Mutating a nanobody against a DUF3343 protein

The starting design is a nanobody that sits across the strands and a neighboring helix of its target, a DUF3343 domain-containing protein from Tissierellia. All structures and binding outcomes here are computed, and none is measured.

Target sequence: MEFDCIITFDTMSYVLKFEKVLKQNNIKVQLKPVPREFSSSCGTCGAIYSEDLEKALSICKSEKIRYDEIFQLNK

Starting nanobody: QVQLQESGGGLVQPGGSLRLSCAASGSISSLSTVGWYRQPPGKQREWVATINRSGYINYADSVKGRFAISRDNAKNTVYLQMNDLKPEDTAVYYCNAVAYGDTSWGQGTQVTVSS

Modelled complex:
């Protein structure tokens, strides 16, 4: 069972809030270093399942969490 | 929420090619990702390809080397070039776009690969 979606953020504050609110909503999330092949202002990203992406992004909008990029990974 | 409209589907013989288009009602340069999914007869919708805002592209293993996703920001259109088509590529193809906080799906375009 592997996370297949990575979301990057502009600041560490946003990625920490992202983790907090997703956990509050029972959405599995793991903070990870941003892979070398991706560029990002914050060196930490959130990894989730792609099936949770729509809900996760809706939460970002309601919580005013600005994300940067979304990478869907090969499974 | 952006509106998406697919086109370019049809009936082709095995080994043939089709180019699908996904026209967006707004600027695609601000979208986080745009991608293609497909739903084969009697099966669940499955991921095919995505291109993110920075231009990072990824493909499902089943289509690598045969399909190519691209975009034209000036025309607000994303394309899926499908080459060397096989009967198992038969499906309704859907365009999907992700913007800040929202997702959108097109209505789908039928691709049938049959001799």
């Amino acid at each position: 069972m592997e996370f297949d979606c990575i979301i990057t953020f502009d600041t560490m504050s946003y990625v920490l809030k992202f983790e907090k609110v997703l956990k509050q909503n029972n959405i599995k999330v793991q903070l990870k270093p941003v892979p070398r092949e991706f560029s990002s202002s914050c060196g930490t990203c959130g990894a989730i399942y792609s099936e949770d992406l729509e809900k996760a992004l809706s939460i970002c909008k309601s919580e005013k969490i600005r994300y940067d990029e979304i990478f869907q990974l090969n499974k | 929420q952006v509106q998406l409209q697919e086109s370019g589907g049809g009936l082709v013989q095995p080994g043939g090619s089709l180019r699908l288009s996904c026209a967006a009602s707004g600027s695609i340069s601000s979208l986080s990702t745009v991608g293609w999914y497909r739903q084969p007869p009697g099966k669940q919708r499955e991921w095919v390809a995505t291109i993110n805002r920075s231009g990072y592209i990824n493909y499902a293993d089943s289509v690598k080397g045969r399909f190519a996703i691209s975009r034209d920001n000036a025309k607000n259109t994303v394309y899926l070039q499908m080459n060397d088509l096989k009967p198992e590529d038969t499906a309704v193809y859907y365009c999907n776009a992700v913007a800040y906080g929202d997702t959108s799906w097109g209505q789908g375009t039928q691709v049938t690969v049959s001799s």

Numbering is sequential along each chain and follows no antibody scheme. The nanobody's CDR2 loop lies along target strand residues D68 to Q72 and reaches F38. CDR3 meets the target's helix at E54, L57 and K61, and its loop at Y67. CDR1 touches target I70, while the framework meets Q72 and N74. Each round is compared with the parent, the best design so far.

What happens with S32D, at a CDR1 serine that only grazes target Y67 and I70? The mutation is predicted to stabilize the complex and is carried forward. D32 hydrogen-bonds to Y67 and rests against it, probably because the longer side chain brings a good acceptor within reach of the tyrosine. Binder Y100 meanwhile loses its packing against Y67.

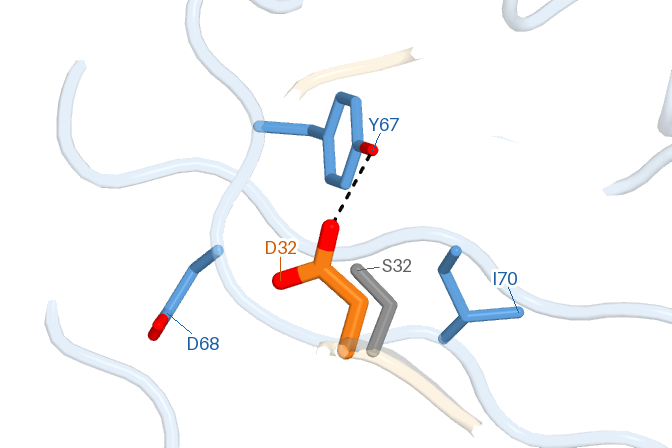
S32D is shown with the old side chain gray, the new one orange, and target Y67, D68 and I70 blue. Only one of the repeated predictions is pictured each time, with dashes for its possible hydrogen bonds; the text follows the consensus of the predictions, so the two can differ.

In this parent, Y100 in CDR3 only brushes target K61 and Y67, so how does Y100N fare? A more stable complex is predicted, and this becomes the parent. N100 touches the same pair just as lightly, while framework W47 gains packing against target N74. The local contacts do not explain the gain.

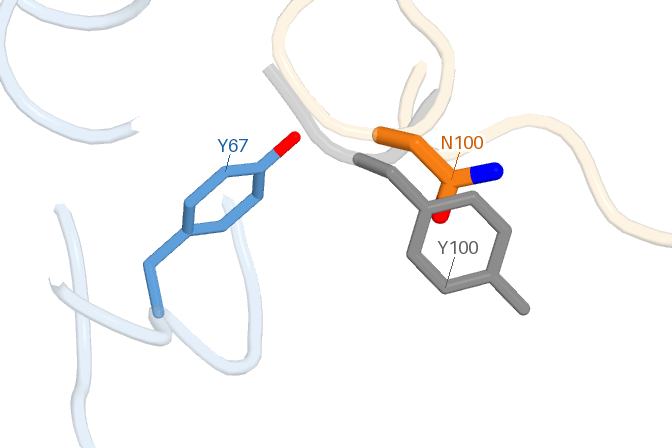
Y100N appears beside target Y67.

Binder N52 hydrogen-bonds to target E69 and the I70 backbone, and Y56, also in CDR2, lies against target F38 and F71. In CDR3, D102 forms a salt bridge with target K61, and T103 leans on target E54. What comes of N52Y/Y56W/D102E/T103A? Together they are predicted to destabilize the complex greatly, and the parent stays. No reliable pose emerges. Larger rings may crowd the strand, but this round cannot assign blame to any one mutation.

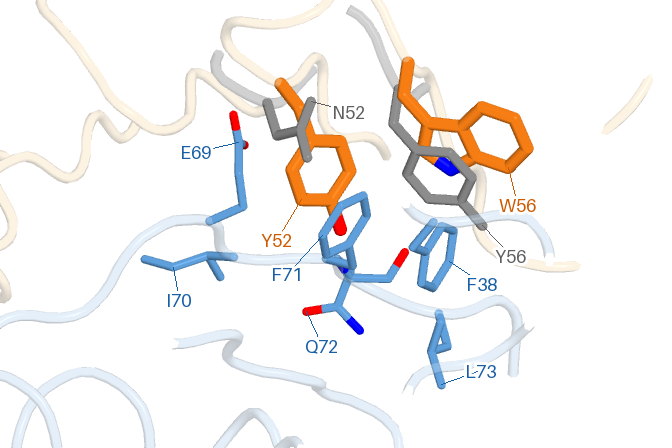
Y56W and N52Y are laid onto the parent's pose near target F38, E69, I70 and F71.

What about Y56T alone, putting a small polar residue where the ring meets target F38 and F71? The prediction is a large destabilization, with no dependable placement of the nanobody. Threonine is probably too short to cover the two phenylalanines.

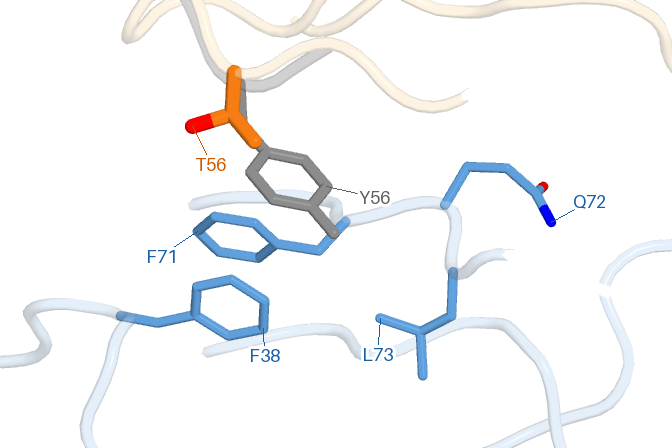
Y56T is overlaid on the parent's pose beside target F38, F71, Q72 and L73.

R53 in CDR2 forms salt bridges with target D68 and E69, hydrogen-bonds to the D68 backbone and lies against E69. How does the complex respond to R53G? It is predicted to be strongly destabilized, and its arrangement becomes uncertain. Glycine offers no positive charge to this acidic pair and may also loosen the loop.

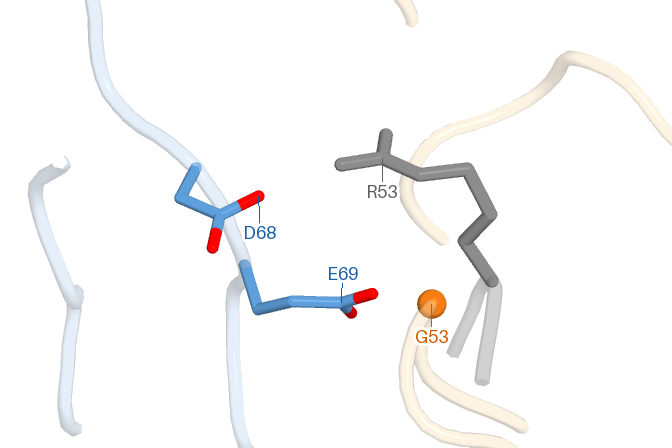
R53G is placed on the parent's pose with target D68 and E69.

G101 in CDR3 hydrogen-bonds through its backbone to target Y67. What does adding a methyl group with G101A do? It is predicted to stabilize the complex, and it joins S32D and Y100N in the parent. A101 keeps the hydrogen bond and now nestles against target L57 and K61. The methyl likely fills a small gap beside the leucine and the lysine's hydrocarbon stem.

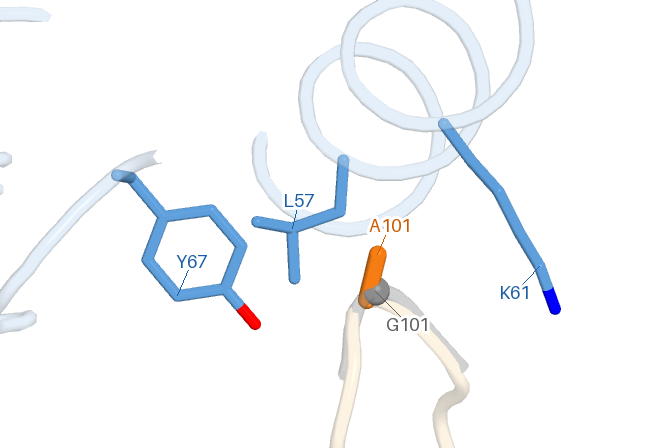
G101A is shown among target L57, K61 and Y67.

How does T103Y fare, with a ring replacing the CDR3 threonine that rests on target E54? This mutation is predicted to destabilize the complex and is dropped. Y103 reaches target L53 and L57 as well as E54. Elsewhere, however, framework W47 loses its packing with target L73 and K75, and binder D61 loses a backbone hydrogen bond to K75. The bulky ring may shift the nanobody, gaining local contact at the expense of the framework's grip.

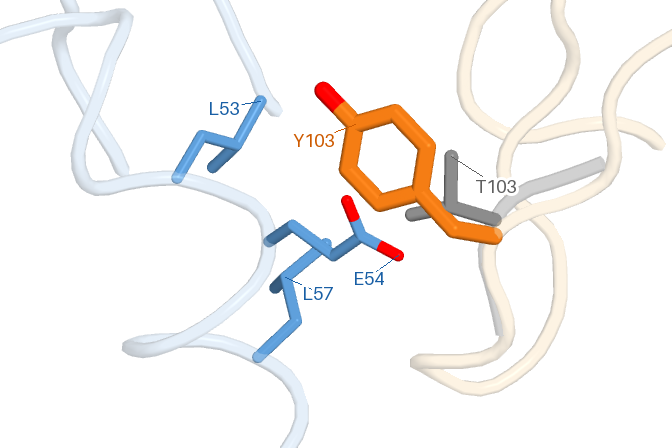
T103Y appears with target L53, E54 and L57.

S54 in CDR2 hydrogen-bonds to target E69 through both backbone and side chain. What follows from S54L? Severe destabilization is predicted, and the nanobody cannot be placed with confidence. Leucine lacks the hydroxyl and would put a greasy group beside a carboxylate, a likely double cost.

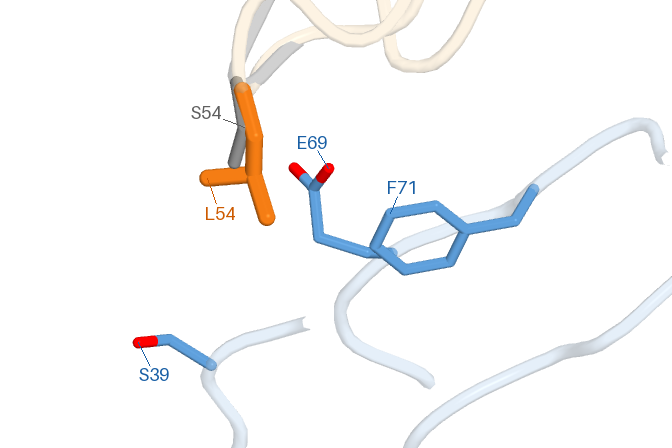
S54L is superimposed on the parent's pose near target S39, E69 and F71.

What if Y56L offers target F38 and F71 an aliphatic side chain in place of the CDR2 ring? The complex is predicted to be far less stable, so the tyrosine stays. L56 still touches both phenylalanines, and binder Y37 and T50 gain hydrogen bonds to target Q72. But binder R53 loses its salt bridge and packing with target E69, and W47 loses contact with target K75. Taken with Y56T, this suggests that the ring's shape helps seat the wider interface.

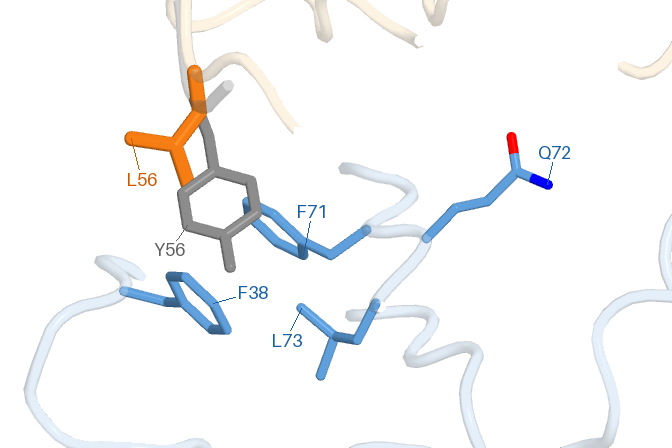
Y56L is drawn beside target F38, F71, Q72 and L73.

D102 in CDR3 pairs with target K61. What happens when D102N keeps the shape and removes the charge? The mutation is predicted to destabilize the complex greatly, leaving no trustworthy pose. Since an amide cannot form a salt bridge, the negative charge is probably what matters.

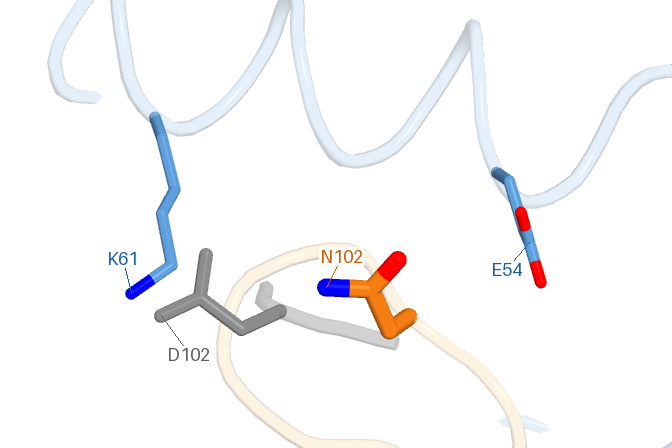
D102N is shown with target E54 and K61.

What should we expect from Y59P, at a CDR2 residue that scarcely meets target N74? It is predicted to destabilize the complex and is not kept. P59 remains at the fringe of N74, and binder Y37 gains a hydrogen bond to target Q72. These contacts do not account for the loss, though proline may strain the backbone.

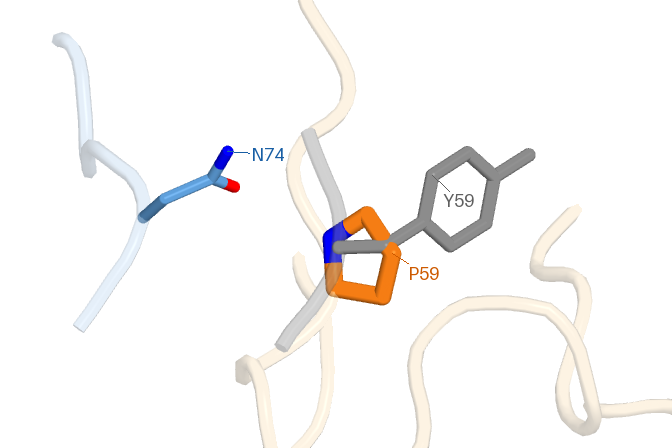
Y59P appears next to target N74.

How about T103G, which removes the CDR3 side chain lying against target E54? A much less stable complex is predicted, with no settled pose. Glycine gives up the packing and adds flexibility. Considered alongside T103Y, it suggests that this position suits a side chain of modest size.

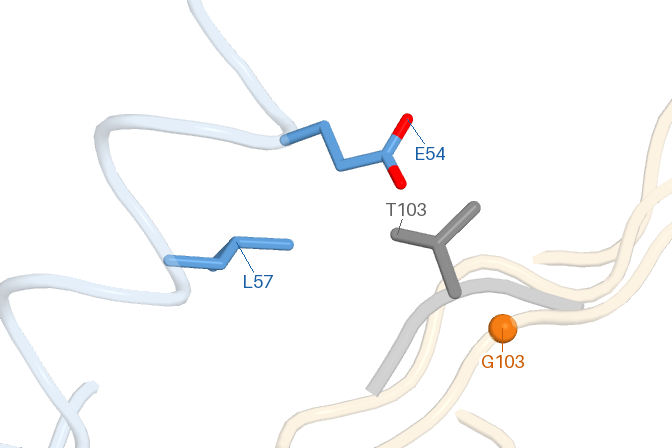
T103G is laid onto the parent's pose beside target E54 and L57.

In CDR2, S54 hydrogen-bonds to target E69, N58 bonds to the target's Q72 backbone and rests on N74, and Y59 skims N74. In CDR3, D102 pairs with target K61. Where does S54T/N58D/Y59H/D102V lead? The set is predicted to destabilize the complex severely, and no clear pose results. Given D102N, losing that charge could be enough, but the separate effects are unknown.

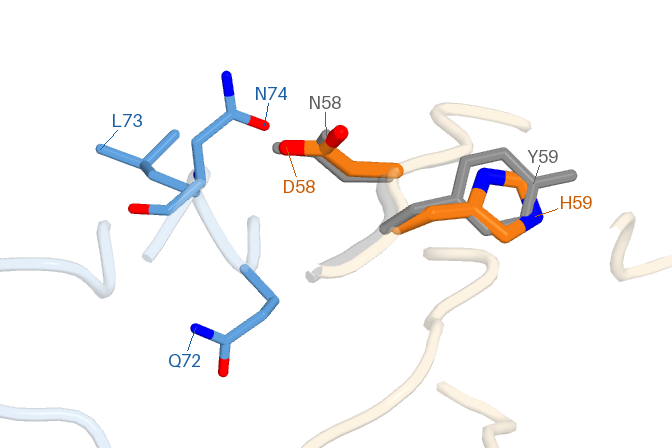
N58D and Y59H are overlaid on the parent's pose with target Q72, L73 and N74.

T33 in CDR1 lies against target I70. In CDR3, V98 meets target L57, A99 grazes target Y67, and T103 rests on target E54. What does the more hydrophobic set T33L/V98I/A99L/T103V do? It is predicted to stabilize the complex, and all four mutations enter the parent. I98 spans target L53, L57 and I70, and V103 keeps the contact with E54. L33 only brushes L53 and I70, L99 has no lasting target contact, and binder T50 loses its packing with target Q72. Fuller coverage of the hydrophobic patch is a plausible reason, although no mutation is tested alone.

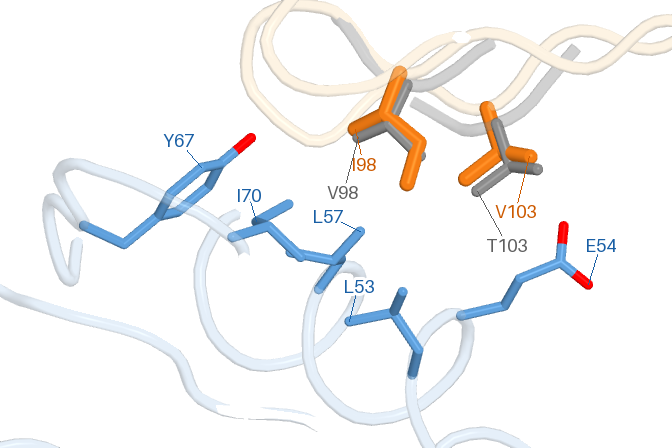
V98I and T103V are shown with target L53, E54, L57, Y67 and I70.

N100 in CDR3 makes only glancing contact with target Y67. What is the effect of N100R? Predicted stability is about the same, so the parent keeps its asparagine. R100 also just skims Y67, and its charge apparently finds no partner.

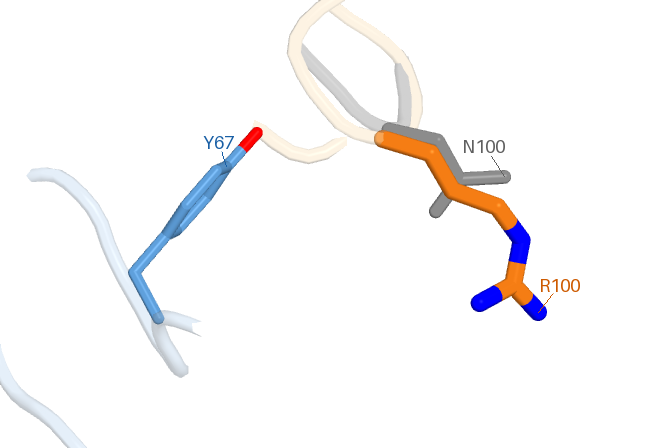
N100R is drawn beside target Y67.

And what of L31F, at a CDR1 leucine with no persistent target contact? It is predicted neither to stabilize nor to destabilize the complex appreciably, and the parent stands. F31 likewise makes no steady contact, presumably because it lies outside the interface.

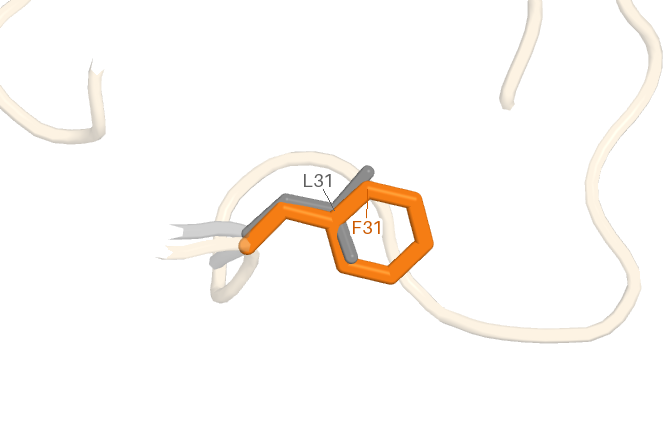
L31F is shown with no target residue near enough to draw.

The best design overall carries S32D/T33L/V98I/A99L/Y100N/G101A/T103V. Its complex is predicted to be far more stable than the starting one, and its interface is modelled with confidence.

Final nanobody: QVQLQESGGGLVQPGGSLRLSCAASGSISSLDLVGWYRQPPGKQREWVATINRSGYINYADSVKGRFAISRDNAKNTVYLQMNDLKPEDTAVYYCNAILNADVSWGQGTQVTVSS

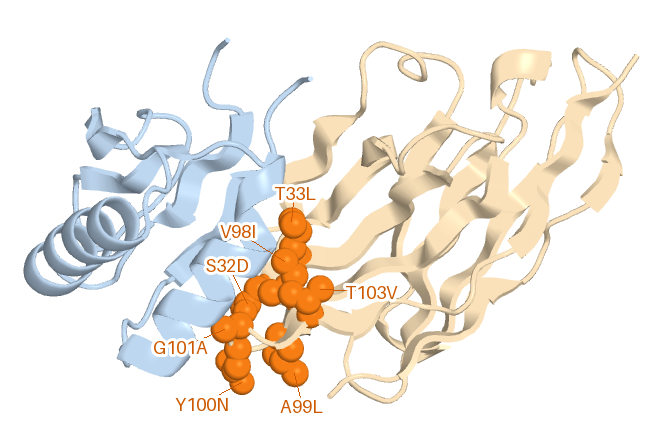
The whole final complex has the target in pale blue and the binder in pale orange, with side chains that differ from the start as orange spheres.

What, then, does this target want from a binder? Along the target's strand, the predictions favor polar partners from CDR2: a positive R53 for D68 and E69, small hydrogen-bonding N52 and S54 for E69, and N58 for the Q72 backbone. They favor tyrosine at binder position 56 against target F38 and F71, a negative charge at 102 opposite target K61, and aspartate at 32 for target Y67.

Around the target's helix, they favor closely fitting side chains: alanine at 101 and, on the evidence of a combined change, isoleucine at 98 and valine at 103. The framework completes the modelled interface, with W47 against target Q72, N74 and K75, D61 bonded to N74, and W105 bonded to E54.

The predictions argue against removing the charges at 53 or 102, shrinking the ring at 56, and placing leucine at 54, proline at 59, or either glycine or tyrosine at 103. They show little to gain from larger residues at the peripheral positions 31 and 100.